# Mutating a minibinder against an Actinidia C2 domain protein

The target was a C2 domain-containing protein from Actinidia.

Target sequence: MFPYSLSSLQKGKMKMDEDDDELILHVAIRFAEGIDKDNMGADADQRTYQVFGWGRPDMEFHTQVVNGKPDPIWMMTFHMWMRDPWMWTHLHLEVVRTGSKSDPGSSSGTVLVGRAQIPLPREIGIAIGGKYNLVRHVKPISVVGCICVAMEITKKE

Starting binder: MPFKPFTREELEQAIKFLAKQLKSKLESAEEEFEKGEISEEELERKKERIIKNYKPQFKNLKSQLKEIDEQ

Predicted starting complex, target first:
Amino acid sequence: MFPYSLSSLQKGKMKMDEDDDELILHVAIRFAEGIDKDNMGADADQRTYQVFGWGRPDMEFHTQVVNGKPDPIWMMTFHMWMRDPWMWTHLHLEVVRTGSKSDPGSSSGTVLVGRAQIPLPREIGIAIGGKYNLVRHVKPISVVGCICVAMEITKKE
Amino acid sequence: MPFKPFTREELEQAIKFLAKQLKSKLESAEEEFEKGEISEEELERKKERIIKNYKPQFKNLKSQLKEIDEQ
């Protein structure tokens, strides 16, 4: 005798509101601290940075490109409809160093600075946030600074 | 009700921090010139580049402050 069906088990994995088209994830990308410290190049103090983030890979957002090594500031917000909310487990963030747009003729190089994976809020209307380590998986694996982020899930009205 | 994650105070503190960063970078460029590491012409170009790189960040923060004032 089978006490449970597959559809019942899949629904049991989801903690969010069953009306998934009405949930919005709000993300505040505030600033990073202590990033990119080991880069001593001639233009190191002119380096620019951008954050890419997603909850599911096909719904990516990005910040503007900013200066300010080693503590760049974005103070930007993003609002994403959480289609299929059971697929949303973490906010994934990548901080990248971008090529200088003031140097025409040099190829634009985007270099990964570090990544963070932040568990999403477990309850609607309860904000979470703080500073999260940025990690780069090169030998050796290292913490390469932190990023200050806040998140909240609300219902769309 | 639009989501508003930043208070006026937080935005003003971010602007102060950016201004401190900009001042520090400009002072560092002046020190390079005083040490003879760059020419006066190179200093002027470097300062212009530094200021240009910071303008979008200030514009974003000031725009958000303006939105708060318009509520």

All structures and binding effects here were computed rather than measured, so read them as predictions.

1. F3N/F6Y/A14Q/Q64E changed two loop phenylalanines and one residue in each binder helix. Phe3 had rested on target His26, and Phe6 on target Ala28, Arg30, Met75, Met76 and Thr77. Ala14 had touched target Met75, whose backbone hydrogen-bonded to binder Gln64. Computed binding went down sharply. No reliable complex emerged, perhaps because more polar side chains suited this largely nonpolar patch poorly.

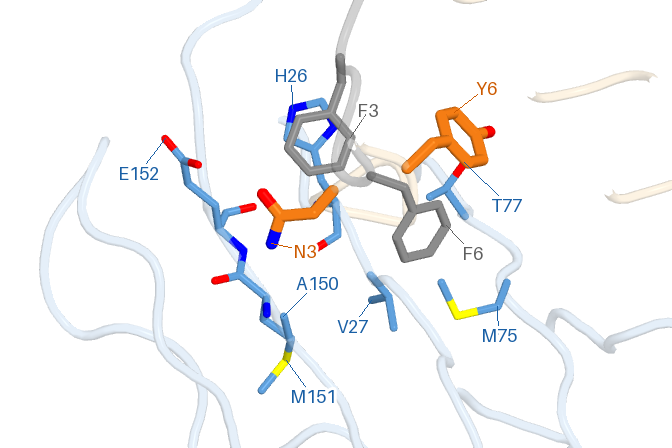
F6Y and F3N near target His26, Met75 and Thr77, with old side chains gray, new ones orange and target residues blue. Dashes in these pictures mark polar contacts in a single prediction; the text counts only contacts that most of the models share.

2. N60E/L61R put charges in helix 2, where Asn60 had hydrogen-bonded to the backbone of target Trp74 and Leu61 had leaned on target Met75. The design was predicted to bind far more weakly. Its placement was uncertain, but burying a charge against methionine was a plausible cost.

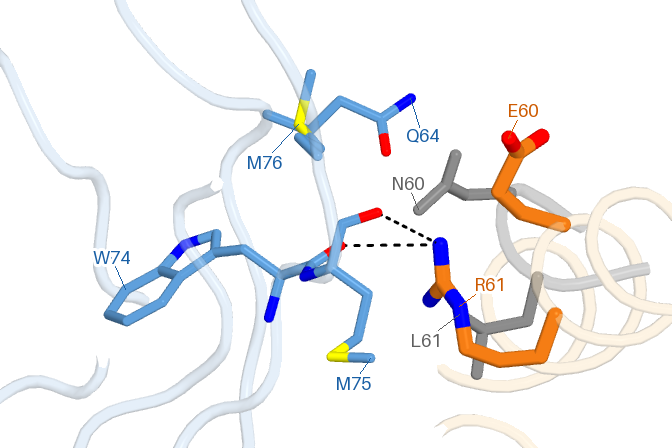
L61R and N60E beside target Trp74, Met75 and Met76.

3. F6T/F17M/K25L/Y54L replaced the binder's Phe6 on the target's Met75 patch, Phe17 on target Asp71 and Ile73, and Tyr54 on target Asn67. Lys25 had hydrogen-bonded to the target backbone at Asp45 and Lys69. These mutations were predicted to weaken binding greatly. No convincing binding mode remained, possibly because three aromatic rings left the interface together.

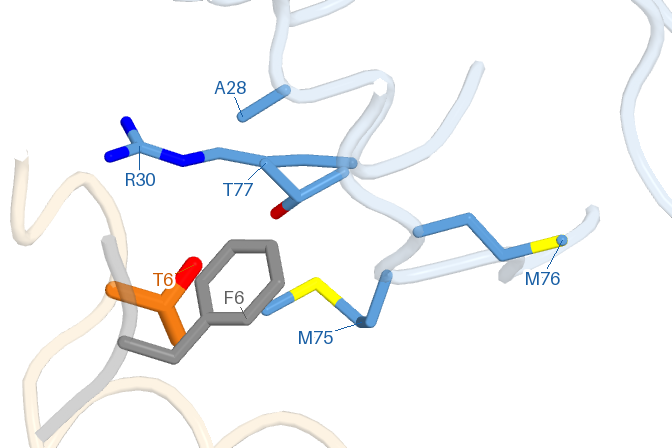
F6T among target Ala28, Arg30, Met75 and Thr77.

4. M1H/E10L altered the binder's first residue, which had no lasting contact, and Glu10 in helix 1, which had formed a salt bridge with target Arg30. Computed binding went up, and this became the baseline. His1 grazed target Glu152 and Thr154, and Leu10 grazed target Met75. Binder Phe3 also reached target Val27, and binder Asn60 gained a hydrogen bond to the Met75 backbone. Better packing nearby may have outweighed the lost salt bridge.

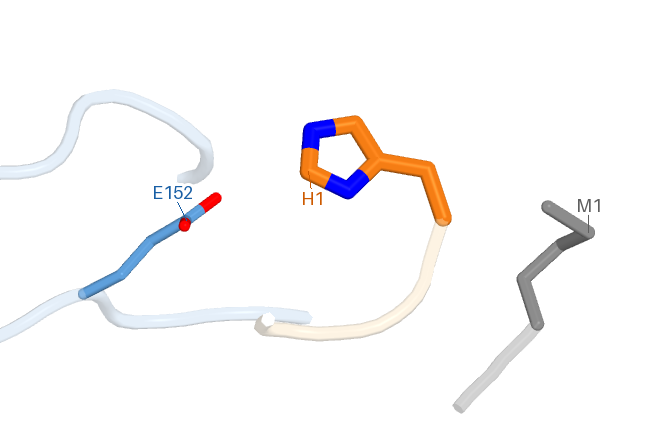
M1H near target Glu152.

5. F3L/L10M/F17W/Q57F changed binder Phe3, now on target His26, Val27, Ala28 and Glu152, along with Leu10 near target Met75 and Phe17 on target Asp71 and Ile73. Gln57 in helix 2 had touched target Val66 and hydrogen-bonded to the Ile73 backbone. The result was expected to be a much weaker binder. It could not be placed reliably. All the replacements were hydrophobic, suggesting that shape or hydrogen bonding mattered too.

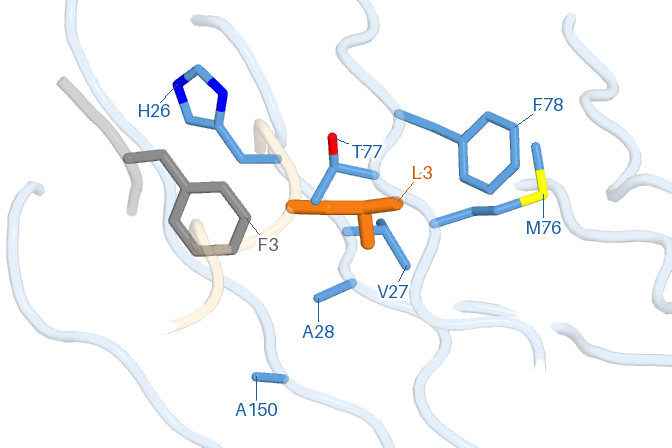
F3L beside target His26, Val27 and Ala28.

6. F3Y/F6M/K46R/Q57M swapped both loop phenylalanines lying on the target's strands. In helix 2 it replaced Lys46, salt-bridged to target Asp45, and Gln57, against target Val66 and Ile73. Computed binding fell steeply. With no dependable complex, contacts could not explain why these fairly conservative changes cost so much.

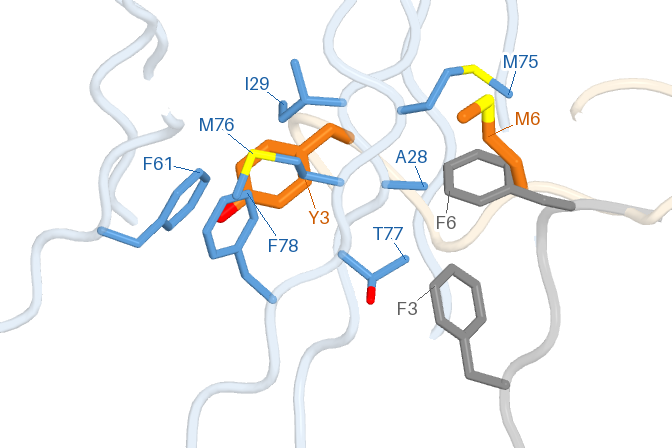
F3Y and F6M near target Ala28, Met75 and Thr77.

7. F17R/K25L changed helix 1, where Phe17 had covered target Asp71 and Ile73 and Lys25 had hydrogen-bonded to the backbone of target Asp45. The pair was predicted to strengthen binding and was carried forward. Arg17 formed a salt bridge with target Glu33, while Leu25 had no stable partner. Target Asp45 gained a salt bridge from binder Arg49 and packing from Ile50, and was no longer close to binder Glu32. Better charge matching may have helped.

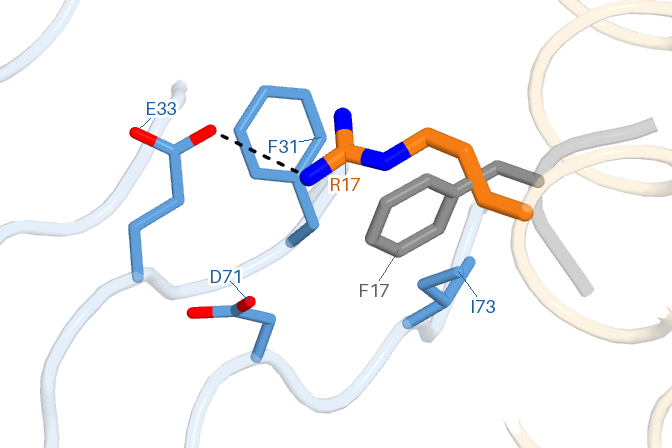
F17R with target Glu33, Asp71 and Ile73.

8. E32A/K62E altered one residue in each binder helix, neither in regular contact with the target. Computed binding stayed about level, and the baseline was kept. The replacements made no lasting contacts either, which probably explained the indifference.

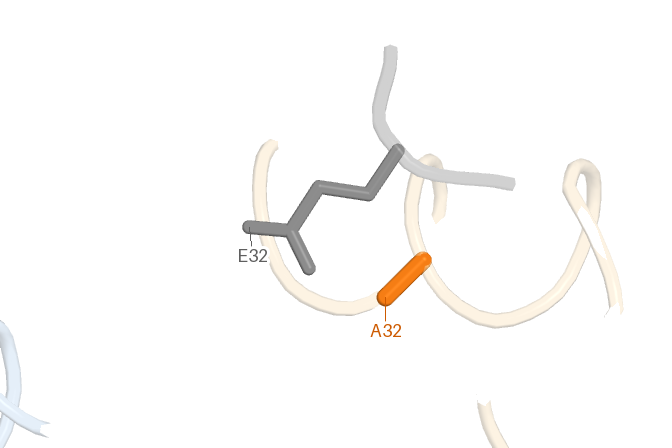
E32A, with no target residue near enough to draw.

9. P5T/F6Y/Y54D/Q64H replaced binder Pro5, which had lain on target Ala28 and Thr77, and Phe6 on the same patch. In helix 2, Tyr54 had met target Asn67, and Gln64 the backbone of target Met75. The design was predicted to bind much more weakly. No trustworthy pose was found. Losing proline's rigidity may have loosened the loop, though no single mutation could be blamed.

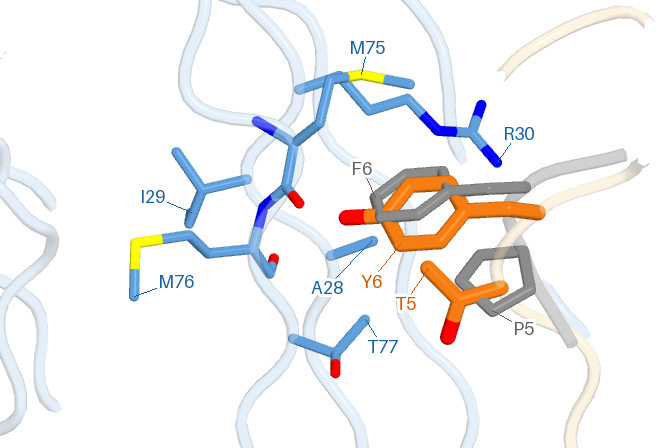
F6Y and P5T by target Ala28, Arg30, Met75 and Thr77.

10. H1L/F6V changed only the binder's loop. His1 had hydrogen-bonded to target Glu152 and the Gly125 backbone, and Phe6 had spanned the strands carrying target Ala28 and Met75. Computed binding dropped a long way. Leu1 held no contact, Val6 reached only Met75, and binder Phe3 lost target Val27 and Ala28. Valine was probably too short to stand in for the ring.

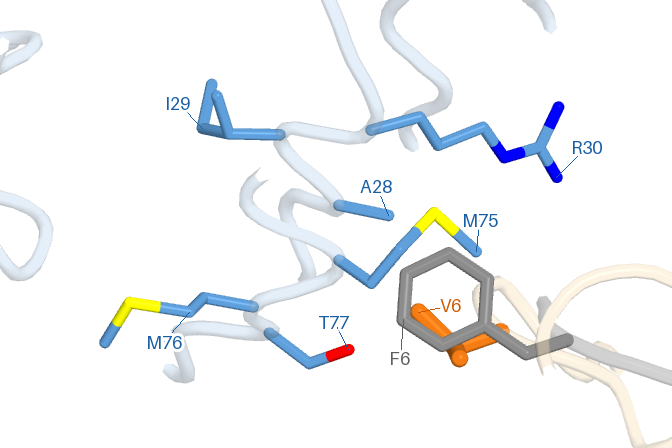
F6V facing target Ala28, Arg30 and Met75.

11. F6N/A14S made two binder positions polar: Phe6 across the target's strands and Ala14 on target Met75. This was predicted to weaken binding. Asn6 touched Met75 and hydrogen-bonded to target Arg30, while Ser14 only brushed target Ile73 and Met75. Binder Phe3 again lost target Val27 and Ala28. The hydrogen bond apparently could not repay the missing aromatic surface.

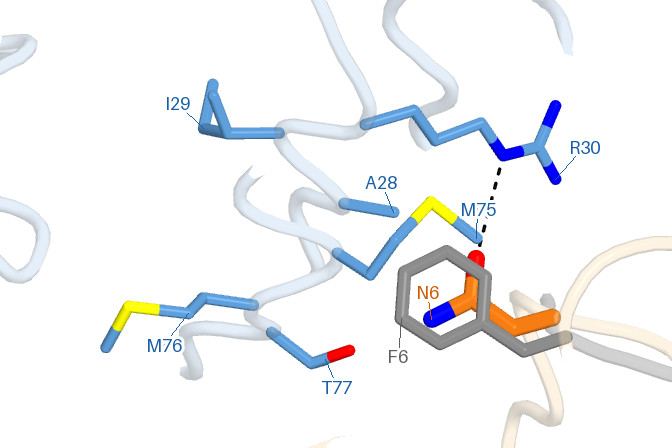
F6N next to target Arg30, Met75 and Thr77.

12. I50E/N53L/N60E/L61A ran along helix 2. Ile50 had touched target Asp45, and Asn53 had met its backbone and target Asn67. Asn60 and Leu61 had engaged the target's Trp74 backbone and Met75, respectively. The design was expected to be a weaker binder. Glu50 gained a hydrogen bond to Asn67 and a salt bridge to target Lys101, but Leu53 and Glu60 made only glancing contacts and Ala61 no steady one. The lost backbone bonds and packing likely outweighed the gains.

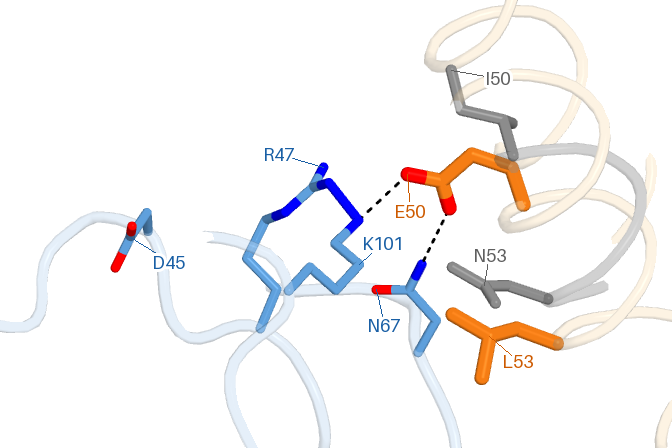
N53L and I50E near target Asp45, Asn67 and Lys101.

13. H1K/E48K replaced binder His1, which had bonded to target Gly125 and Glu152, and Glu48 in helix 2, which had no regular partner. Predicted binding was essentially unchanged, so the baseline stood. Neither lysine held on to the target, suggesting that the histidine's contacts were dispensable and that F6V caused most of the loss in design 10.

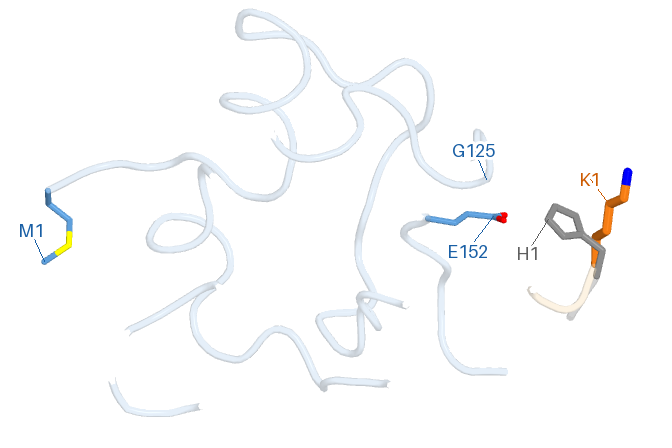
H1K with target Gly125 and Glu152.

14. R17H/N60I replaced binder Arg17, salt-bridged to target Glu33, and Asn60, bonded to the backbone of target Trp74. Computed binding went down markedly. His17 settled against target Asp71 and Ile73, and Ile60 against target Gln64 and Met76. That packing seemed a poor exchange for the polar bonds, since an isoleucine side chain cannot hydrogen-bond and histidine is usually uncharged.

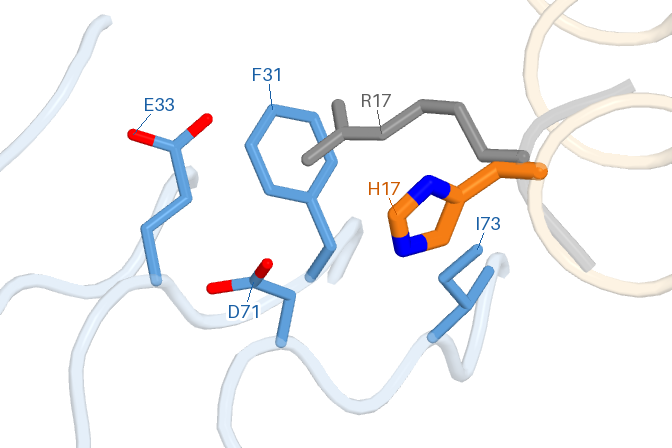
R17H among target Glu33, Asp71 and Ile73.

15. R17A/I50H/Y54F/Q57E removed the arginine paired with target Glu33 and changed three helix 2 residues that had rested on target Asp45, Asn67 and Val66, respectively. The design was predicted to bind more tightly and became the baseline. Glu57 kept the Val66 contact and hydrogen-bonded to both the backbone and side chain of Asn67, against which Phe54 also lay. Ala17 merely skimmed target Ile73, as His50 did Asp45. The new hydrogen bonds were a plausible source of the gain, although Q57E was never tested alone.

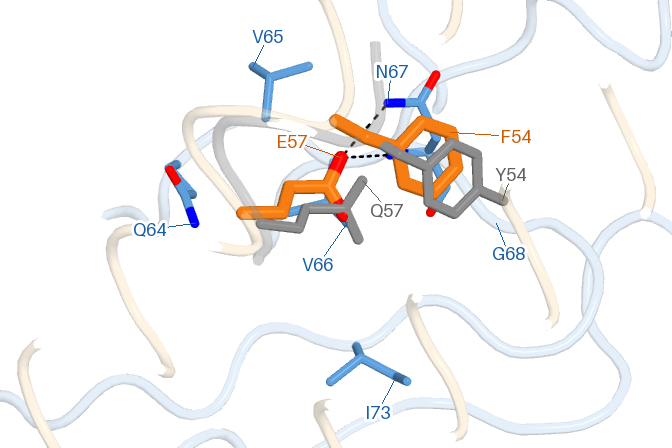
Q57E and Y54F beside target Val66, Asn67 and Gly68.

16. A17R/R49K changed binder Ala17 and Arg49, which had lightly touched target Ile73 and Gln46, respectively. The mutations were predicted to weaken binding severely. Yet Arg17 regained its salt bridge to target Glu33, and Lys49 hydrogen-bonded to target Gln46 and Ser102. The contacts did not explain this result.

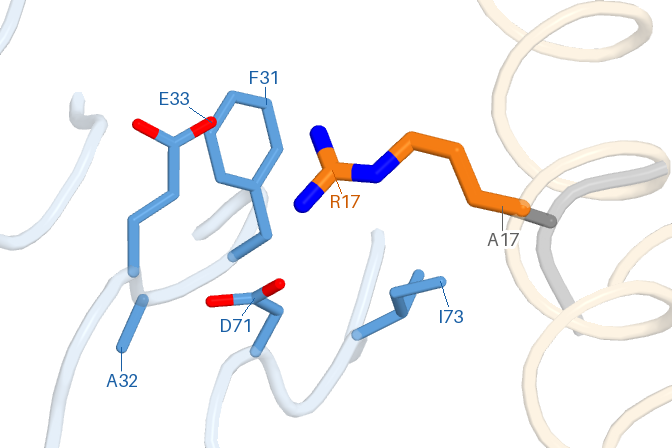
A17R near target Glu33, Asp71 and Ile73.

Design 15 was the best overall and was predicted to bind far more tightly than the start, in a confidently modeled complex. It carried M1H/E10L/F17A/K25L/I50H/Y54F/Q57E.

Final binder: HPFKPFTRELLEQAIKALAKQLKSLLESAEEEFEKGEISEEELERKKERHIKNFKPEFKNLKSQLKEIDEQ

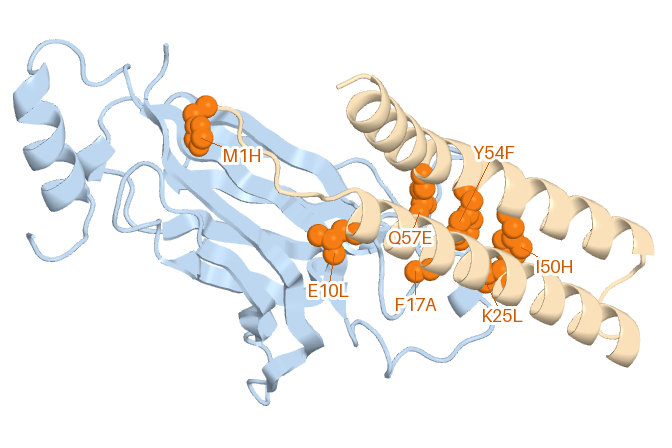
The final complex, with the target pale blue, the binder pale orange and side chains that differ from the start as orange spheres.

The predictions favored nonpolar cover over the target's strands. Binder Phe3, Pro5 and Phe6 lay around target Ala28, Leu10 met target Arg30, and the small Ala14 and larger Leu61 sat on target Met75. Every design that replaced Phe6 was predicted to bind more weakly, though each carried other mutations too.

Beside this patch, they favored side chains that hydrogen-bond to the target backbone: binder Gln21 to Asp71, Glu57 to Asn67, Asn60 to Trp74 and Met75, and Gln64 to Met75. Every improved design also kept an aromatic ring at binder position 54.

The changes to avoid, by these predictions, were shrinking the loop's rings or making them polar, replacing Asn60, and putting a charged or tiny residue at 61. Binder positions 1, 32, 48 and 62 tolerated some change. Salt bridges were an unreliable guide, as computed binding rose in designs that gave up those to target Arg30 and Glu33.